The starting design is a 63-residue helical minibinder that sits against a bacterial transcriptional regulator of the TetR/AcrR family. Every structure and binding outcome here comes from computation, and none has been measured.

The target sequence is MARKKEYIEEEVIEKAMNLFWQNGYETTSMQMLEKAMGINKFSIYSSFGSKNGVFLESLKSYKNKVKSIFDKFQNATNGIDSIKEFFYDSVNIADHDGYQKGCLLTNTYNEFVEKEDELIKEQMDSFMVNLKGLFIEKLRMDPSKDEETIAKQANFLLLAKHGLAAASRVNSKEEIEDYIELIFKNI

The starting binder sequence is DDLEDQVRRALEEAKSSGSASPSEIKIVELAYEIYKEFKARGLLPPNITLENLIDMGKDEYNQ

Modelled complex:
Amino acid sequence: MARKKEYIEEEVIEKAMNLFWQNGYETTSMQMLEKAMGINKFSIYSSFGSKNGVFLESLKSYKNKVKSIFDKFQNATNGIDSIKEFFYDSVNIADHDGYQKGCLLTNTYNEFVEKEDELIKEQMDSFMVNLKGLFIEKLRMDPSKDEETIAKQANFLLLAKHGLAAASRVNSKEEIEDYIELIFKNI
Amino acid sequence: DDLEDQVRRALEEAKSSGSASPSEIKIVELAYEIYKEFKARGLLPPNITLENLIDMGKDEYNQ
């Protein structure tokens, strides 16, 4: 009995993921992780290595959580309307307890821009490149757009997605709807 | 070589080199305390490295 692991790693990582999603990486202590995960810090270190290791597993957990939204967007054939749907889907997935938490991947990108963590930075840079590529692909479905317009609009949409993640933590649903509707009136 | 020797050498080098900051020395001290606690609890992972212990020491230092 004392030799048996007394927790399921996926379950405790989901709790850690939710804590990081709400609080961010730097403001989350090992003590907070113990409380949220329901296991002591030496069990956390034994299973996951460090706070950084828990965070990497939390990013994987989040990616699995949002996989269907990204697959729907990637496979969509309705051009710019699919980008708008993706913006709404991103907002809606975060609303479990009446709070908007934004996007953990976008939040991580913003938090880690000045940090020394090369592995997390590489993952976030790859995520941003891939997301911009999807925006370009969907914009290109409009035959009236030239490549210069597509590039500018993809840059704008990536910035707007960052703004959505930030606003989703503090702004009302109505304010977020106004934001999304106005973005897509001009694209 | 063996992990305990690696941690002890890292601590000795940090204290004696003159180039390590007080925070760097404390981080290595915390890494060694974590190593000892792992052994006492029977939780030492079989593939744990000095780098792993240093990361844990950083986590403890920043609490």

The binder's second helix rests E37 and R41 on the target's F42, and F38 on the target's Y45 and S46. In the following loop, L43 touches the target's F42 and makes a backbone hydrogen bond to S46, while P45 lies against that same serine.

From the binder's third helix, M56 covers the target's Y45 and G49. D59 meets the target's M30, Y45 and K51, hydrogen bonding to the backbone of the last. E60 lies against the target's K41 and Y45, forming a salt bridge with the first and a hydrogen bond with the second. The binder's terminal Q63 touches the target's M30.

Each step applies mutations to the baseline, the best binder so far, which changes only when a variant is predicted to do better.

How does a variant with V to I at position 7 and E to D at position 13 fare against the starting design? It is predicted to fare better, and becomes the baseline. Both positions lie in the first helix, and neither keeps in contact with the target before or after. The interface offers no explanation, and the two mutations share the credit.

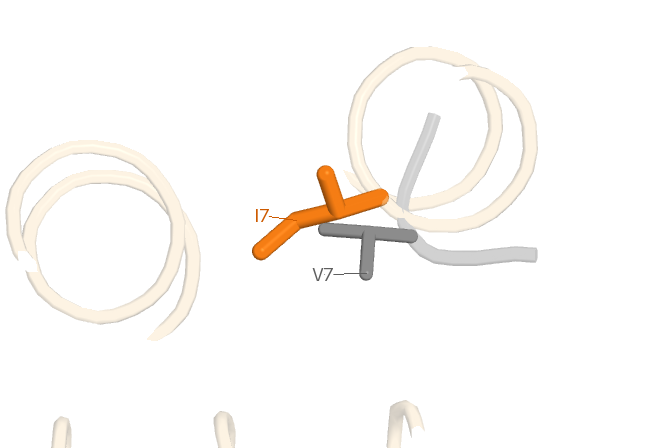
V to I at position 7, with no target residue near enough to draw; close-ups show old side chains in gray, new ones in orange and target residues in blue. Dashes in these pictures mark polar contacts in a single prediction; the description keeps to bonds found in a majority of the models.

Are R to Q at position 41 and E to D at position 60 together an improvement or a regression? A predicted regression. The binder's arginine lay on the target's F42, despite the like charge of the target's R3 nearby, whereas glutamine only grazes them. The shorter D60 keeps the salt bridge and hydrogen bond but stops packing against the target's Y45, which the binder's I34 now touches. Either loss of packing could be responsible.

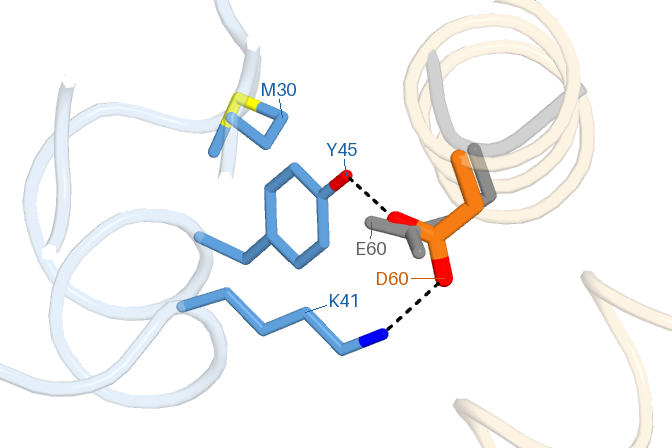
E to D at position 60, with the target's M30, K41 and Y45.

Suppose we introduce Q to N at position 63: what happens to binding? It is predicted to decrease. Asparagine, one carbon shorter, still touches the target's M30 and even adds a hydrogen bond to its backbone. The contacts leave the decline unexplained, but they show that an extra hydrogen bond need not help.

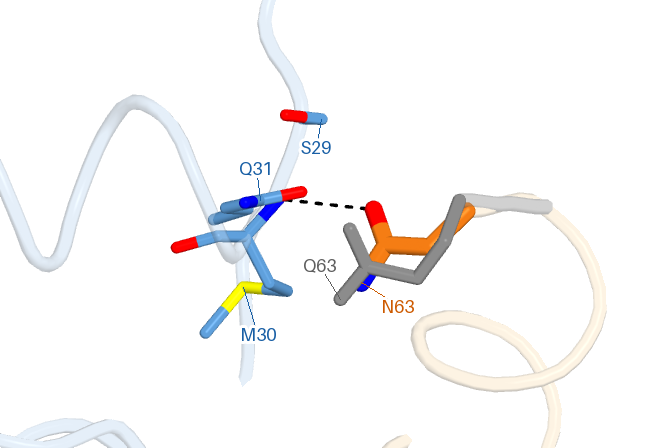
Q to N at position 63, with the target's S29, M30 and Q31.

Is binding preserved, improved or reduced by F to V at position 38 with E to D at position 60? Preserved, in the model, so the baseline stands. The small valine leaves the target's Y45 and S46 for F42, and the binder's I34 settles against Y45. D60 again keeps its polar bonds while losing its packing on that tyrosine. Both mutations may be harmless, or one may offset the other.

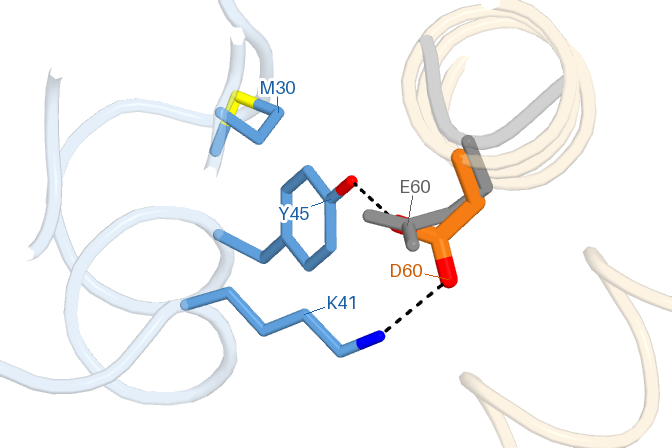
E to D at position 60, beside the target's M30, K41 and Y45.

Does the binder do better with F to L at position 38 alone? Yes, predicted binding improves, and L38 joins I7 and D13 in the baseline. Like valine, leucine trades the target's Y45 and S46 for F42. The binder's I34 switches from F42 to Y45, and its L43 gains packing on S46. A nonpolar side chain less bulky than phenylalanine seems to let these neighbors fit around the target's two rings.

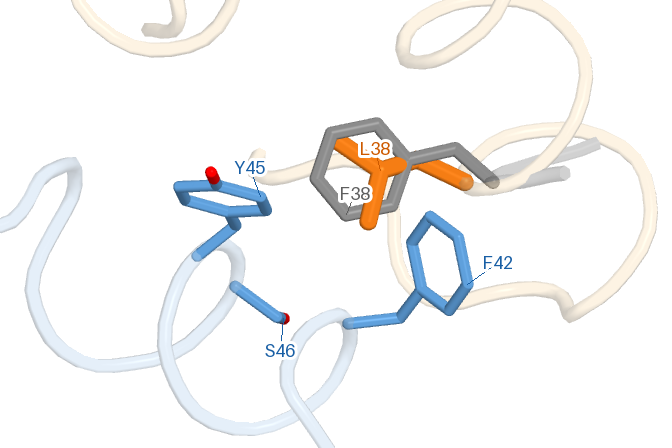
F to L at position 38, with the target's F42, Y45 and S46.

How does M to I at position 56 compare with this baseline? It is predicted to fare about equally and is not kept. Isoleucine still covers the target's Y45 and G49, though the backbone hydrogen bond that M56 makes to Y45 in the baseline disappears. The binder's I34 adds contact with the target's F42, and L38 with Y45, perhaps compensating.

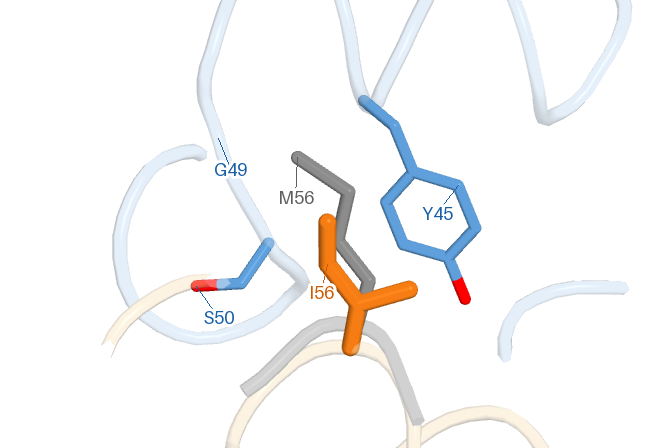
M to I at position 56, with the target's Y45, G49 and S50.

Is K to R at position 26 an improvement or a regression? Neither; the model puts it on par, and the lysine stays. This second-helix position has no lasting contact with the target in either form, and the mutation conserves its positive charge.

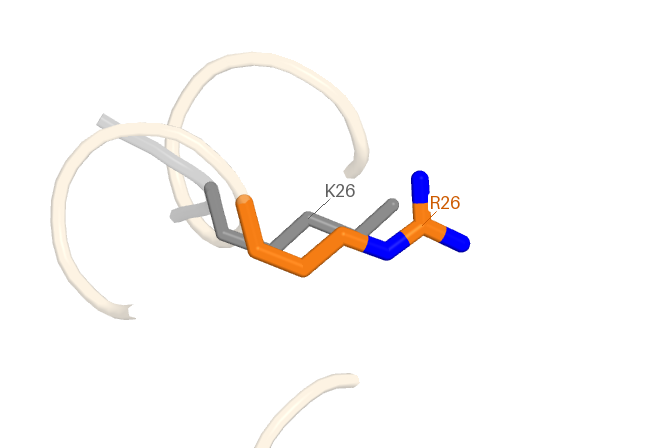
K to R at position 26, with no target residue near enough to draw.

What happens if we combine E to L at position 37 with R to D at position 41? Predicted binding falls. Leucine rests on the target's F42 as glutamate did, but the short aspartate loses the arginine's contact with that ring. The binder's M56 also loses its backbone hydrogen bond. Uncovering part of F42 is a plausible cause, although the mutations cannot be judged separately.

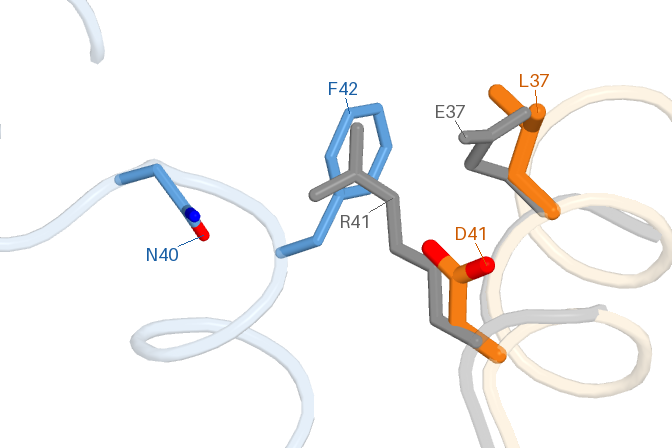
E to L at position 37 and R to D at position 41, with the target's N40 and F42.

Is binding preserved, improved or reduced following E to K at position 37? Greatly reduced, by prediction. Lysine lies against the target's F42 just as glutamate did, so packing does not account for the drop. The charge reversal might, since it brings a positive group toward a target surface that already carries R3 and K41, but no specific repulsion is evident.

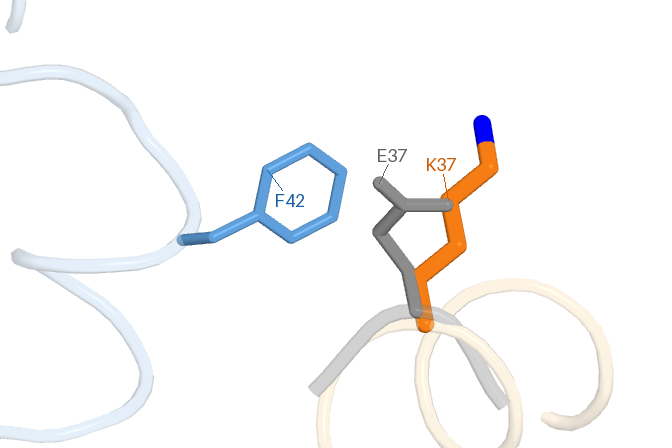
E to K at position 37, with the target's F42.

Does the binder do better with R to E at position 41 and E to K at position 60? No, it is predicted to do far worse, and the model cannot place it reliably. There are therefore no new contacts to read. Judging from the baseline, K60 would replace a salt bridge with repulsion from the target's K41, while the binder also gives up the arginine that lay on the target's F42.

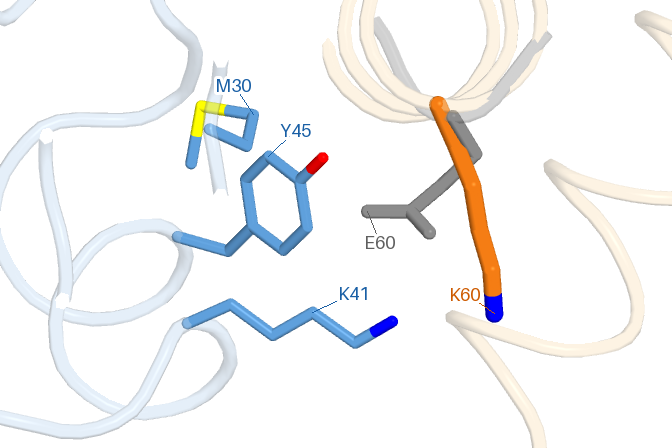
E to K at position 60, laid onto the earlier design's pose, with the target's M30, K41 and Y45.

How does M to F at position 56 fare? About as well as the baseline in the model, so methionine remains. Phenylalanine retains the backbone hydrogen bond and the packing on the target's Y45 and G49, and also reaches S50. The binder's I34 picks up the target's F42. There appears to be room for a ring, with no clear reward for the extra contact.

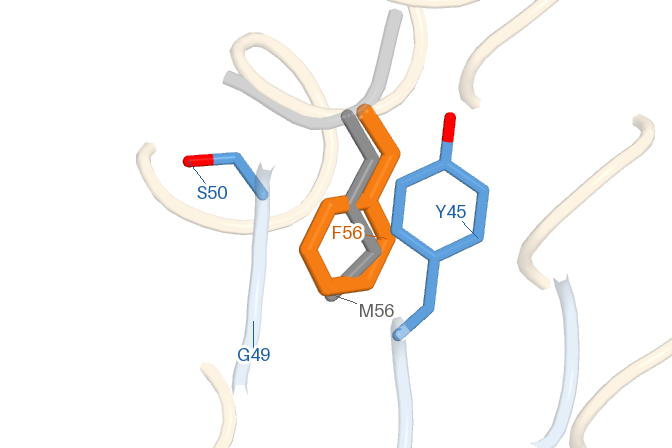
M to F at position 56, with the target's Y45, G49 and S50.

Is L to H at position 43 an improvement or a regression? The prediction is a regression. This loop residue keeps its packing and backbone hydrogen bond with the target's S46, but histidine leaves F42 and touches the target's R3 instead. Nonpolar leucine is probably the better partner for the phenylalanine ring.

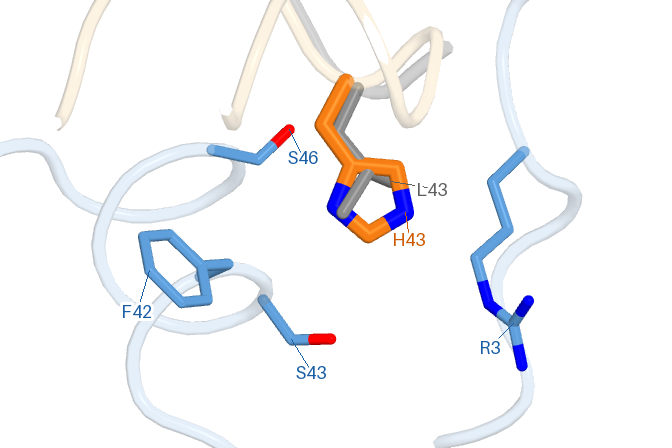
L to H at position 43, with the target's R3, F42, S43 and S46.

Suppose we make M to Q at position 56 and D to A at position 59: what follows? Predicted binding drops sharply. Glutamine stays on the target's Y45 but loses the backbone bond to it, and exchanges packing on G49 for a hydrogen bond to that residue's backbone. Alanine only brushes the target's M30 and Y45 and loses K51 entirely. The binder's E60 also stops packing on Y45. Together the mutations seem to loosen much of the third helix's hold.

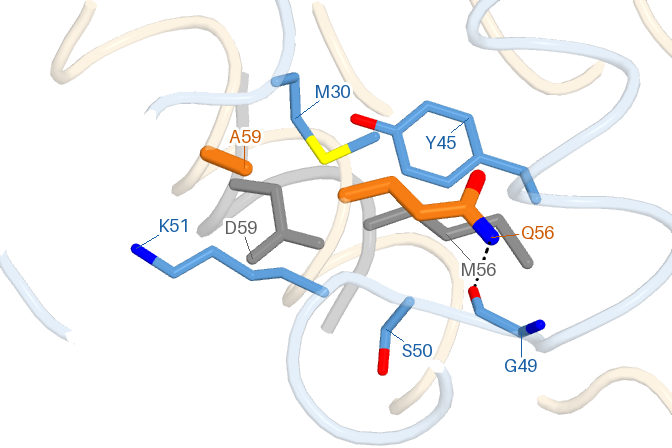
M to Q at position 56 and D to A at position 59, with the target's M30, Y45, G49, S50 and K51.

Is binding preserved, improved or reduced with I to M at position 34 and Q to K at position 63? The model says reduced. Methionine spans the target's F42 and Y45, where isoleucine touched only Y45. Q63 was merely skimming the target's M30 and Q31, and its replacement puts a positive charge near the target's K41. That repulsion may outweigh the added packing, though the binder's M56 also loses its backbone hydrogen bond.

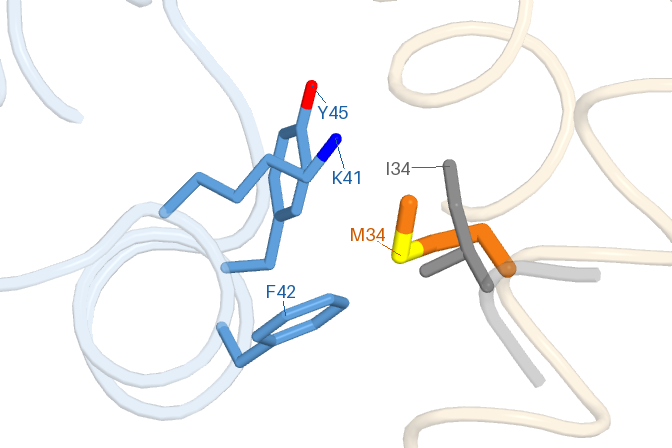
I to M at position 34, with the target's K41, F42 and Y45.

Does the binder do better with R to Y at position 41 and M to R at position 56? No, the prediction is far worse, with no dependable bound arrangement. Arginine would put a charge where methionine covered the target's Y45 and G49, and tyrosine would change the fit against the target's F42. Either could be at fault.

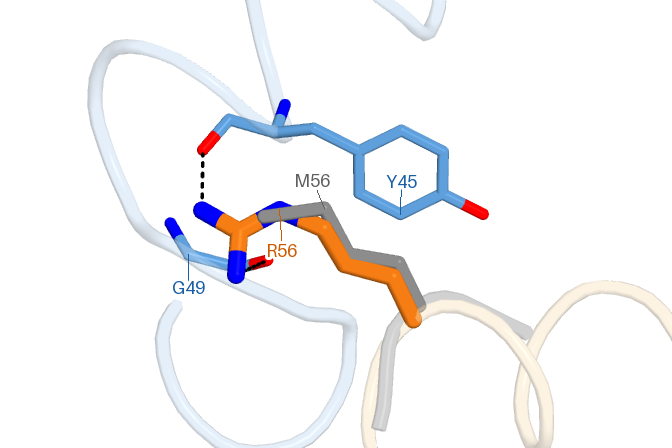
M to R at position 56, with the target's Y45 and G49.

How does M to L at position 56 fare against the baseline? It is predicted to fare worse. Leucine touches the target's Y45 and S50 but loses G49 and the backbone hydrogen bond, while the binder's D59 shifts from Y45 to S50. Isoleucine lost that bond too without a net cost, so the likelier problem is shape: methionine, isoleucine and phenylalanine all cover G49 and leave D59 against Y45.

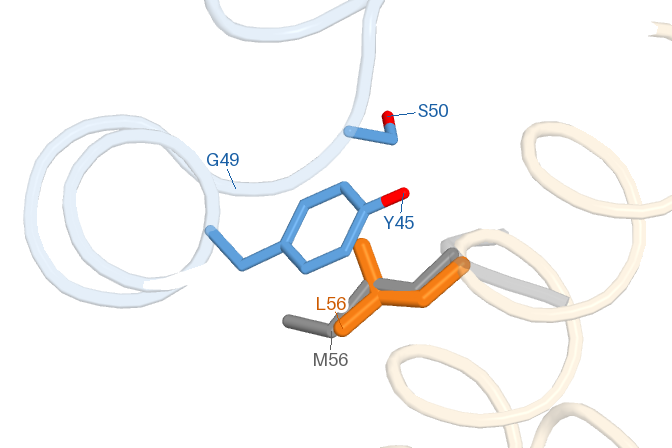
M to L at position 56, with the target's Y45, G49 and S50.

Are M to Y at position 56 and E to F at position 60 an improvement or a regression? A large predicted regression, with the binder's placement left uncertain. F60 can form neither the salt bridge to the target's K41 nor the side-chain hydrogen bond to Y45. Since position 56 tolerated a ring, losing the glutamate is the stronger suspect, though tyrosine's hydroxyl could contribute.

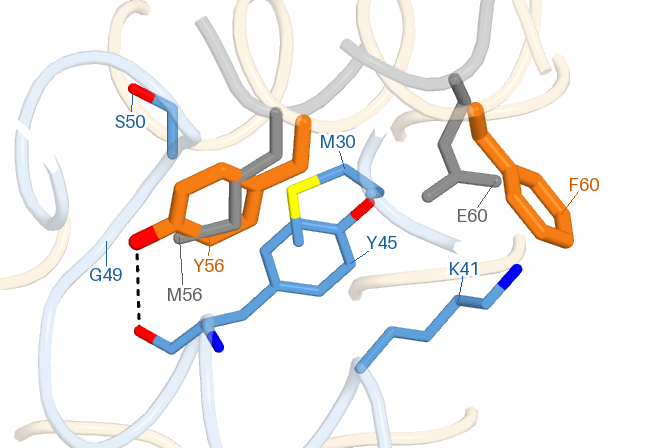
M to Y at position 56 and E to F at position 60, with the target's M30, K41, Y45, G49 and S50.

The best design overall carries V to I at position 7, E to D at position 13 and F to L at position 38. It is predicted to bind far better than the starting design, with a confidently modelled interface.

Its sequence is DDLEDQIRRALEDAKSSGSASPSEIKIVELAYEIYKELKARGLLPPNITLENLIDMGKDEYNQ

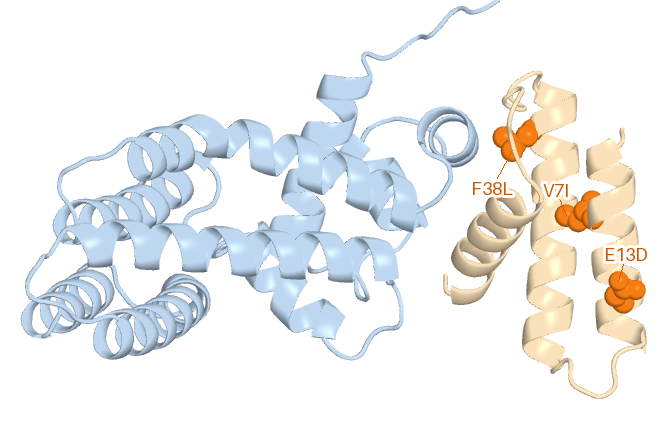
The final complex, with the target in pale blue, the binder in pale orange and side chains that differ from the start as orange spheres.

For this target, the predictions favor a close fit around its aromatic F42 and Y45. Binder positions 34, 38 and 43 supply nonpolar packing, with leucine preferred over phenylalanine at 38 and over histidine at 43. The binder's E37 and R41 complete the cover on F42, and every variant replacing either did worse, though mostly with two mutations at once. Its L43 and P45 hold the loop against the target's S46.

On the third helix, the predictions favor a nonpolar residue at position 56 that covers both Y45 and G49 of the target, whether methionine, isoleucine or phenylalanine. They also favor keeping D59 against the target's M30, Y45 and K51, and an acid at position 60 to pair with K41 and hydrogen bond to Y45. They argue against lysine at 37, leucine at 56 and asparagine at 63 and, less certainly because the evidence comes from paired mutations, against polar or charged side chains at 56 and positive charge near the target's K41.